# Varying an antibody Fv against a SUKH-3 domain protein

The target is a SUKH-3 domain-containing protein from Paenibacillaceae: MSKETLKILRDSGWYEGRSIDIKEIEENLERLGYIVFPEVKNFLKEFGNLVIEDSINDETHNTSIRFTNYDNCGSFKSEEKYAGESLVPVGMIDSGYLVLFVSESGKVYCSTGKLGDNSIEAWENLISGGGGKPWGNF

The starting Fv, with each chain numbered sequentially: VH: QVQLQQSGAELVKPGASVKLSCKASGYTFTSAFMNWVRQRPEQGLEWIGWIFPLVGRTQYNEKFKGKATLTTDTSSSTAYMQLSRLTSEDSAVYFCARLLPGSGFDYWGQGTLVTVSA VL: DIVMTQSPATLSVTPGDRVSLSCRASQSINRRVHWYQQKSHESPRLLIKYASTLVSGIPSRFSGSGSGSDFTLSINSVEPEDVGVYYCQNDTNGISTFGAGTKLELK

Here is the predicted structure of the unmutated complex.
Amino acid sequence: MSKETLKILRDSGWYEGRSIDIKEIEENLERLGYIVFPEVKNFLKEFGNLVIEDSINDETHNTSIRFTNYDNCGSFKSEEKYAGESLVPVGMIDSGYLVLFVSESGKVYCSTGKLGDNSIEAWENLISGGGGKPWGNF
Amino acid sequence: QVQLQQSGAELVKPGASVKLSCKASGYTFTSAFMNWVRQRPEQGLEWIGWIFPLVGRTQYNEKFKGKATLTTDTSSSTAYMQLSRLTSEDSAVYFCARLLPGSGFDYWGQGTLVTVSA
Amino acid sequence: DIVMTQSPATLSVTPGDRVSLSCRASQSINRRVHWYQQKSHESPRLLIKYASTLVSGIPSRFSGSGSGSDFTLSINSVEPEDVGVYYCQNDTNGISTFGAGTKLELK
Repeated sequence: MSKETLKILRDSGWYEGRSIDIKEIEENLERLGYIVFPEVKNFLKEFGNLVIEDSINDETHNTSIRFTNYDNCGSFKSEEKYAGESLVPVGMIDSGYLVLFVSESGKVYCSTGKLGDNSIEAWENLISGGGGKPWGNF
Repeated sequence: QVQLQQSGAELVKPGASVKLSCKASGYTFTSAFMNWVRQRPEQGLEWIGWIFPLVGRTQYNEKFKGKATLTTDTSSSTAYMQLSRLTSEDSAVYFCARLLPGSGFDYWGQGTLVTVSA
Repeated sequence: DIVMTQSPATLSVTPGDRVSLSCRASQSINRRVHWYQQKSHESPRLLIKYASTLVSGIPSRFSGSGSGSDFTLSINSVEPEDVGVYYCQNDTNGISTFGAGTKLELK
């Protein structure tokens, strides 16, 4: 990751080797019918429960959102069709406009497309890059 | 060539409901947010809410919860707003406006005049 | 909710004037302010996004500045076609709030 992306993540409380207790997050996801795949657990342990103030893009990214706020949206079947695999919602990015997903294989998506093949690539693309690739261009 | 074409003016009685439409063209309808904005006579802009058509997710201004209901028909690239239990205070021009993530409201419809008269 | 306060309510100008329109947020919103122009009987038009980024196709006489809670839209040489109402908008957390507007009119 670039120095700029690392600084933004560290200012939010992330650090290399971070591993939080995700019991409550897992229980909420399972209550909503999601399978919390191993790659999703790895993402949540490292990046869960953060409020990231992205001063480069003037956005806030939040991985501490209680998922009861998704009850109005129903399923994410359209996003899963575009991704070609199961997706688990893990947060909200772009100040609450976009849902952040981690797939069964550990790829990272948002409501409009793919952010990266892993969390490192995804944060770099979101914060210091031009964003992700739209659905159908990956 | 992004265009947002709104439905025609409405004249209705108090207590009625109306359903306004906003037909989008020139972009991928499901990839952007559709916002609705009210402007009462000689007043400013009031945000009503948005819908994200890909999944039907909505966000409302608290003032308009119970008054406005946002929906879409993705097969026709059309956004709808239903306004219920209309009163004279709901007489206004109603705009739809597109939001791409990371931008402001870059394209607006022409507005639909709703007149609520006894 | 974040309140956006615009001043002045009305600004009377002569073509060629340099003008500044103020927008103040009730709390810090970083640079999350967008500016719109609405001419009589027209839809609003986006001018500036994120406090200072000029939208493609907008004349370079328009500029925006500020961060935190105090923001300014400037027109460095007003033209007669600039008559209209100017709105600032915040959309922090996906919740949009508009200011009440500044009416720009010719003397």

All structures here are models, and the effects on binding are computed estimates that no experiment has tested.

## Heavy R57Y, light R31H and light Y50R

What happens when heavy R57Y, light R31H and light Y50R come together? Predicted binding is reduced. In the starting design, heavy Arg57 rests against target Cys73, light Arg31 forms a salt bridge with target Asp58, and light Tyr50 touches Asp58 while hydrogen bonding to neighboring Glu59.

Histidine is shorter than arginine and mostly uncharged, so it may be a poor partner for this acidic loop. But the variant cannot be placed reliably, which leaves its contacts and the responsible change unknown. The starting design remains the parent sequence.

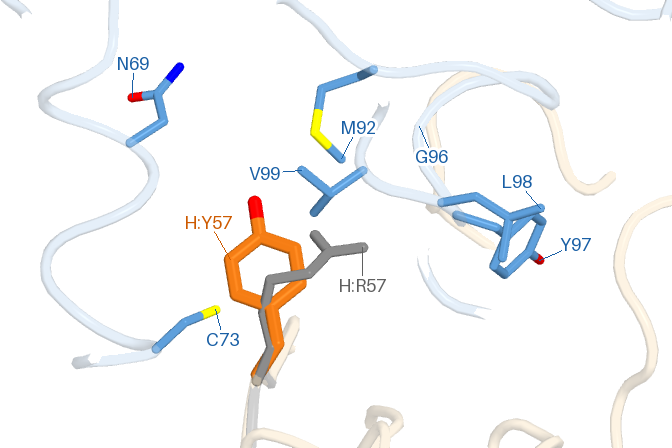
Heavy R57Y laid onto the earlier pose near target Cys73 and Tyr97, with the old side chain gray, the new one orange and target residues blue. These views use one predicted model apiece and draw its polar contacts as dashes; the discussion ignores those that don't recur across predictions.

## Light Y50R

How does light Y50R fare alone? It leaves predicted binding essentially unchanged. Arg50, in CDR-L2, gives up the tyrosine's hydrogen bond to target Glu59 and bonds to the backbone of Asp58 instead. Light Arg32 loses its own bond to that backbone and light Arg31 packs less against Asp58, while heavy Val55 and Pro101 gain contact with target Glu79 and Tyr97, respectively.

These gains and losses seem to cancel, and the change is not kept. The previous step's decline probably involves the other changes or their combination.

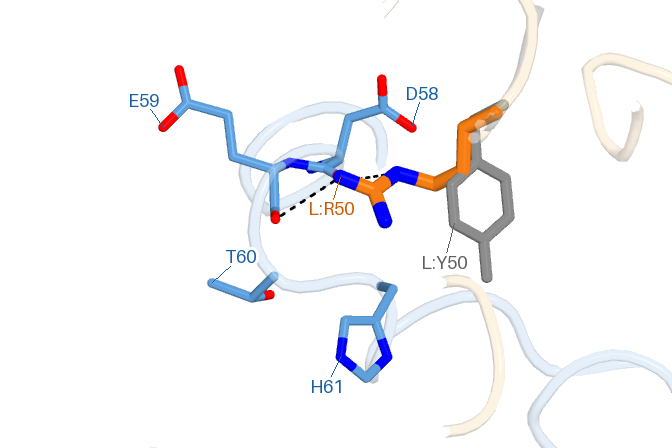
Light Y50R beside target Asp58 and Glu59, with the old binder laid onto the new pose.

## Heavy F33H, heavy L99D and light R32Y

What do heavy F33H, heavy L99D and light R32Y do? Predicted binding is sharply reduced, with no dependable model of the complex. In the parent sequence, heavy Phe33 and Leu99 both lie against target Tyr97, and Phe33 also reaches Leu98. Light Arg32 pairs with target Glu59.

The variant puts polar and charged groups at a hydrophobic patch, where shedding their water would be costly, and removes a positive charge from a salt bridge. Either could hurt, and none of the changes is kept.

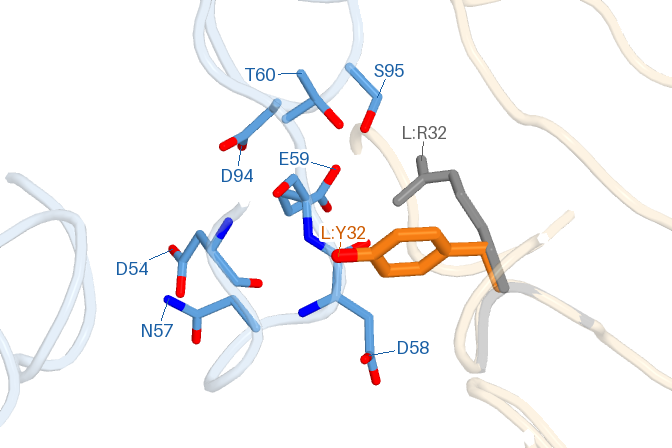
Light R32Y laid onto the earlier pose near target Asp58, Glu59 and Thr60.

## Heavy F33I, heavy L99I and light D91Y

And heavy F33I with heavy L99I and light D91Y? This set also gives much reduced predicted binding and is dropped. All three original residues touch target Tyr97, and light Asp91, in CDR-L3, hydrogen bonds to it.

Isoleucine stays hydrophobic but branches close to the backbone, so it may fit differently, while tyrosine replaces a small carboxylate with a bulky ring. The pose is too uncertain to show which matters.

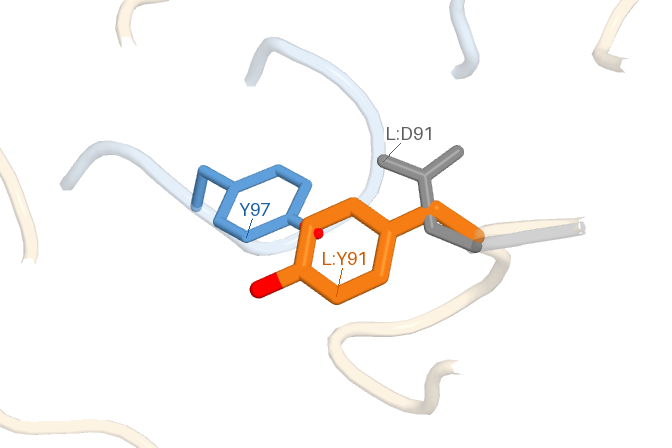
Light D91Y laid onto the earlier pose beside target Tyr97.

## Light G94S

What does a side chain do at light position 94, through G94S? Predicted binding is greatly improved. Gly94, in CDR-L3, makes a backbone-to-backbone hydrogen bond with target Ser95. Serine keeps it, adds a bond to the backbone of target Gly96, and fits against Gly96 and Tyr97.

The pose also shifts. Light Asn93 gains a bond to Ser95, light Arg32 leaves target Asp58 and Glu59 for a salt bridge with target Asp94, and heavy Pro101 loses contact with Leu98. A small polar side chain plausibly fills space here while steadying a loop that glycine leaves flexible. This variant becomes the parent sequence.

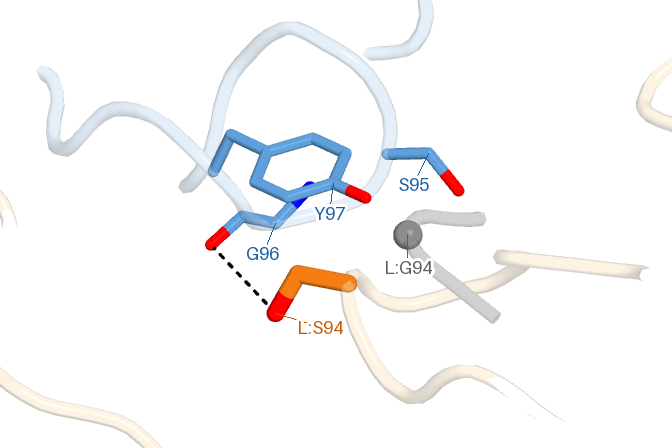
Light G94S next to target Ser95, Gly96 and Tyr97.

## Light D91L

What follows from light D91L alone? The result is strongly reduced predicted binding, and the model no longer settles on a convincing pose. Leucine resembles aspartate in shape but cannot accept a hydrogen bond from the hydroxyl of target Tyr97.

This single change suggests that Tyr97 needs a polar partner as well as hydrophobic neighbors. Light Asp91 stays.

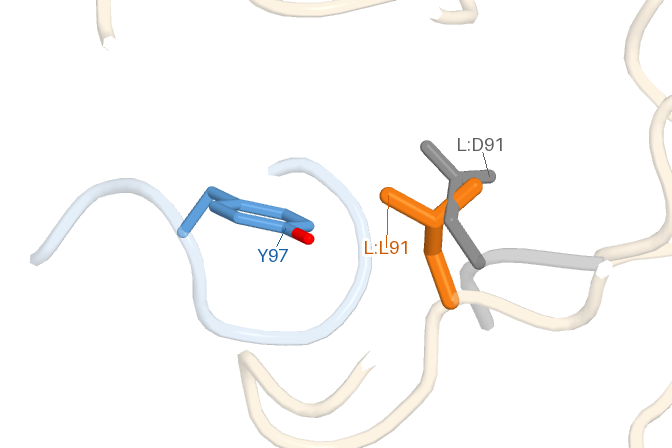
Light D91L beside target Tyr97.

## Heavy F33L, heavy R57K and light R32K

How does the Fv respond to heavy F33L, heavy R57K and light R32K? Predicted binding is heavily reduced, and the parent sequence stands. In its shifted pose, heavy Arg57 touches target Phe76 and bonds to the Tyr97 backbone, while light Arg32 engages target Asp94 and Ser95. Heavy Phe33 still covers Tyr97 and Leu98.

Lysine retains arginine's charge but lacks its flat, multi-donor tip, and leucine lacks phenylalanine's ring. Shape may therefore matter alongside chemical class, although no trustworthy pose confirms this.

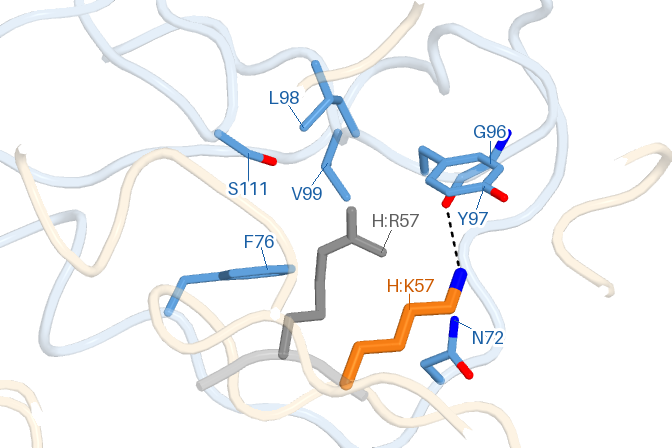
Heavy R57K near target Phe76, Gly96 and Tyr97.

## Heavy P101G, light T92N and light S94Y

What comes of heavy P101G, light T92N and light S94Y? Together they leave predicted binding greatly reduced and the docking uncertain. Heavy Pro101 and light Thr92 only graze target Asp94 and Ser95, respectively, whereas light Ser94 sits closely against target residues 95 to 97.

Tyrosine may be too large for that spot, and glycine may loosen CDR-H3. The effects cannot be separated, and all three changes are discarded.

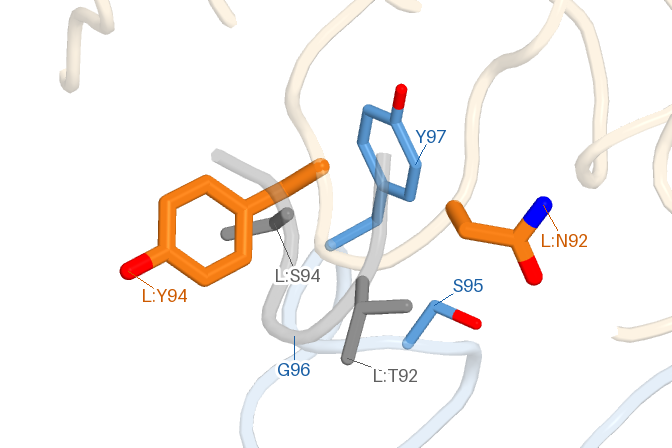
Light S94Y and T92N near target Ser95, Gly96 and Tyr97.

## Heavy L99P, light D91K and light S94T

Where do heavy L99P, light D91K and light S94T lead? To far reduced predicted binding, without a credible pose, so the parent sequence is retained. Each original residue touches target Tyr97.

Proline constrains the CDR-H3 backbone, lysine removes the hydrogen bond acceptor at light position 91, and threonine adds a methyl group at a close contact. Since replacing Asp91 alone is already damaging, this step says little about threonine.

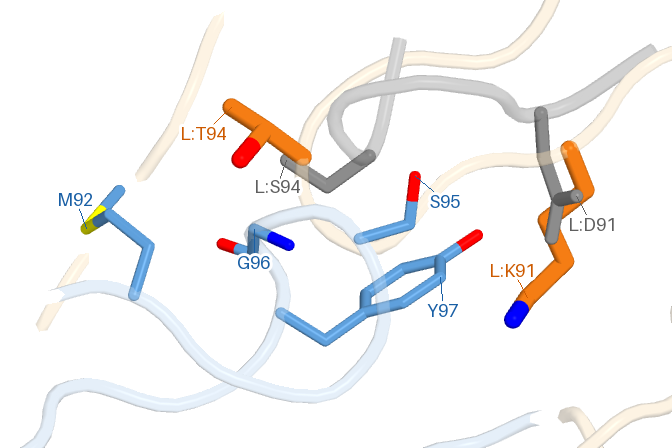
Light S94T and D91K laid onto the earlier pose near target Ser95, Gly96 and Tyr97.

## Light V55I

What is the effect of light V55I, in CDR-L2? Predicted binding is improved, and the change joins the parent sequence. Neither valine nor the slightly larger isoleucine makes lasting contact with the target, so the contacts do not explain the gain.

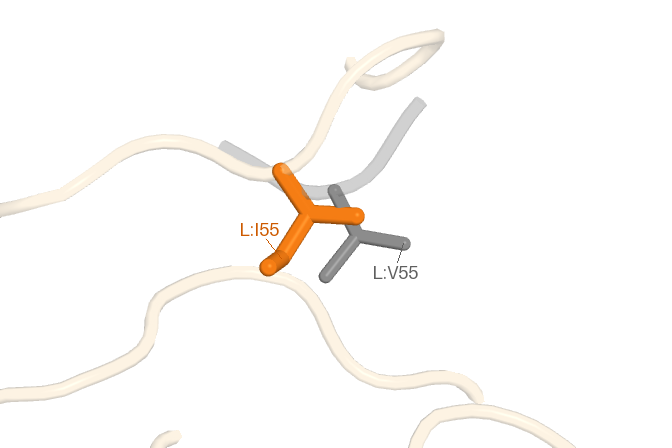
Light V55I, with no target residue close enough to be drawn.

## Light R32Y, K49R and S94Q

How do light R32Y, K49R and S94Q play out? Predicted binding ends up markedly reduced. Framework Arg49 forms a salt bridge with target Glu59, which lysine only brushed. Tyr32 still touches target Ser95 but loses the salt bridge with Asp94. Gln94 bonds to the target's Gly96 backbone, yet the backbone pairing with Ser95 disappears.

The pose shifts, and light Asp91 loses its bond to Tyr97. Heavy Leu54 gains contact with target Tyr82 as heavy Val55 leaves Glu79. The new interactions apparently cannot make up for the disturbance around CDR-L3, and the set is rejected.

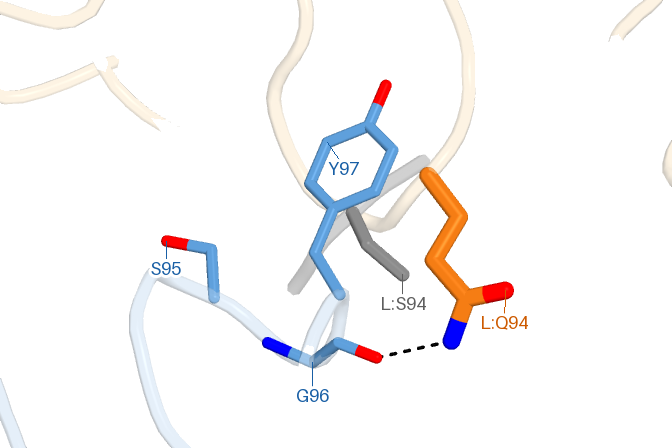
Light S94Q beside target Ser95, Gly96 and Tyr97.

## Heavy F52S, heavy G102Y and light R32W

What about heavy F52S, heavy G102Y and light R32W? Here predicted binding is steeply reduced, and no reliable arrangement emerges. In the parent sequence, heavy Phe52 lies on target Ser111 and Thr112, heavy Gly102 skims Glu59 and Asp94, and light Arg32 pairs with Asp94.

Serine may leave a gap, while the new rings may crowd the acidic region and cannot replace arginine's charge. None of these changes goes forward.

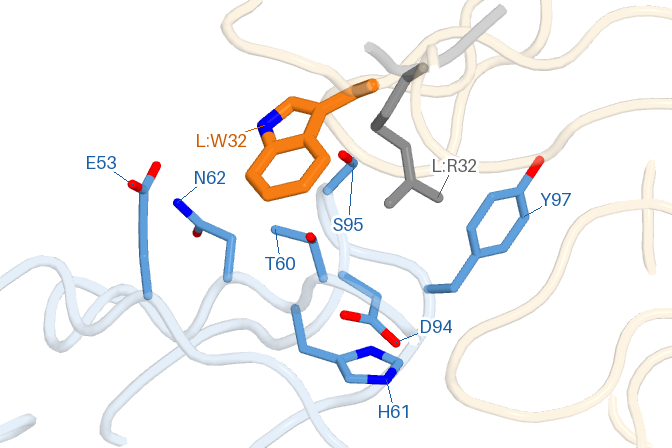
Light R32W near target Thr60, Asp94 and Ser95.

## Heavy P101L, light N30G and light N93D

What results from heavy P101L, light N30G and light N93D? The combination gives improved predicted binding and becomes the parent sequence. Where heavy Pro101 only grazed target Asp94, leucine reaches Tyr97 and Leu98. Heavy Arg57 also gains a bond to the target's Gly96 backbone.

Light Gly30 gives up faint contacts with target Glu53 and Thr60. Light Asp93 preserves the bonds to Ser95, as expected for interactions made through its backbone. Added hydrophobic contact is a plausible source of the gain, but this step does not isolate it.

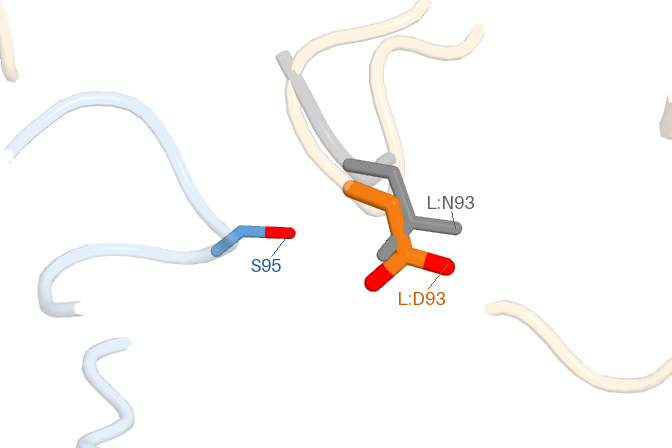
Light N93D beside target Ser95.

## Heavy L101G

What does heavy L101G do by itself? Predicted binding is greatly reduced. Glycine loses the contacts with target Tyr97 and Leu98, retaining only a slight touch on Asp94, and heavy Arg57 loses its bond to Gly96.

Leucine is kept. It is clearly favored over glycine, probably for its hydrophobic surface and perhaps for a less flexible loop, though that does not establish its advantage over proline alone.

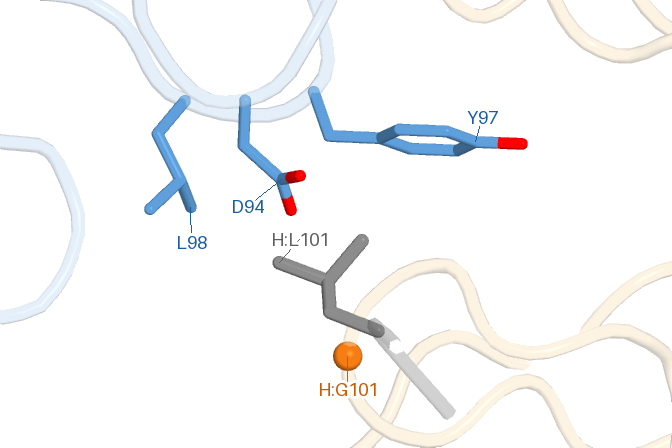
Heavy L101G near target Asp94, Tyr97 and Leu98.

## What the target wants

The best design carries heavy P101L and light N30G, V55I, N93D and G94S. Its modeled interface is confident, and its predicted binding is greatly improved over the start.

Its sequence is: VH: QVQLQQSGAELVKPGASVKLSCKASGYTFTSAFMNWVRQRPEQGLEWIGWIFPLVGRTQYNEKFKGKATLTTDTSSSTAYMQLSRLTSEDSAVYFCARLLLGSGFDYWGQGTLVTVSA VL: DIVMTQSPATLSVTPGDRVSLSCRASQSIGRRVHWYQQKSHESPRLLIKYASTLISGIPSRFSGSGSGSDFTLSINSVEPEDVGVYYCQNDTDSISTFGAGTKLELK

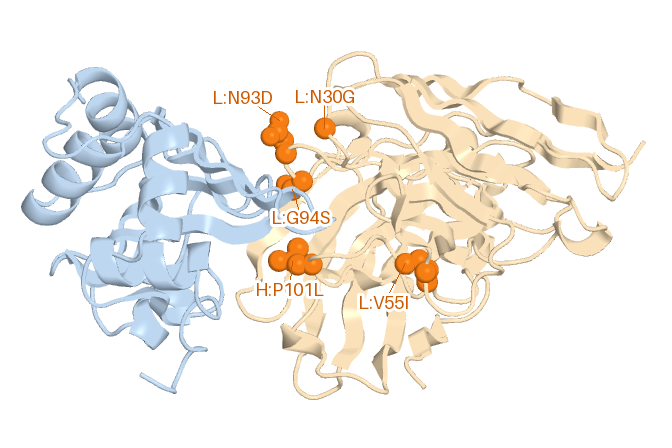
The whole final complex, with the target pale blue, the binder pale orange and side chains that differ from the start as orange spheres.

The predictions favor an interface centered on target Ser95 to Leu98. Heavy Phe33, Trp50, Leu99 and Leu101 surround Tyr97 with aromatic and aliphatic surface, while light Asp91 supplies its hydrogen bond partner. Light positions 93 and 94 pair with the Ser95 backbone, with small, polar serine preferred at 94.

Around this center, hydrophobic heavy Phe52, Leu54 and Val55 cover target Ser78, Glu79, Thr112 and Trp135. Heavy Arg57 bonds to the backbone of target Gly96 and Tyr97, light Arg32 now bonds to that of Thr60, and heavy Tyr60 and Lys65 engage target Asp71. Light Ile55 is favored without direct contact.

The clearest things to avoid in these models are leucine at light 91 and glycine at heavy 101 or light 94. Bulky residues at light 94 and replacements for heavy Phe33, Arg57, Leu99 or light Arg32 also look unfavorable, though that evidence comes only from combined changes.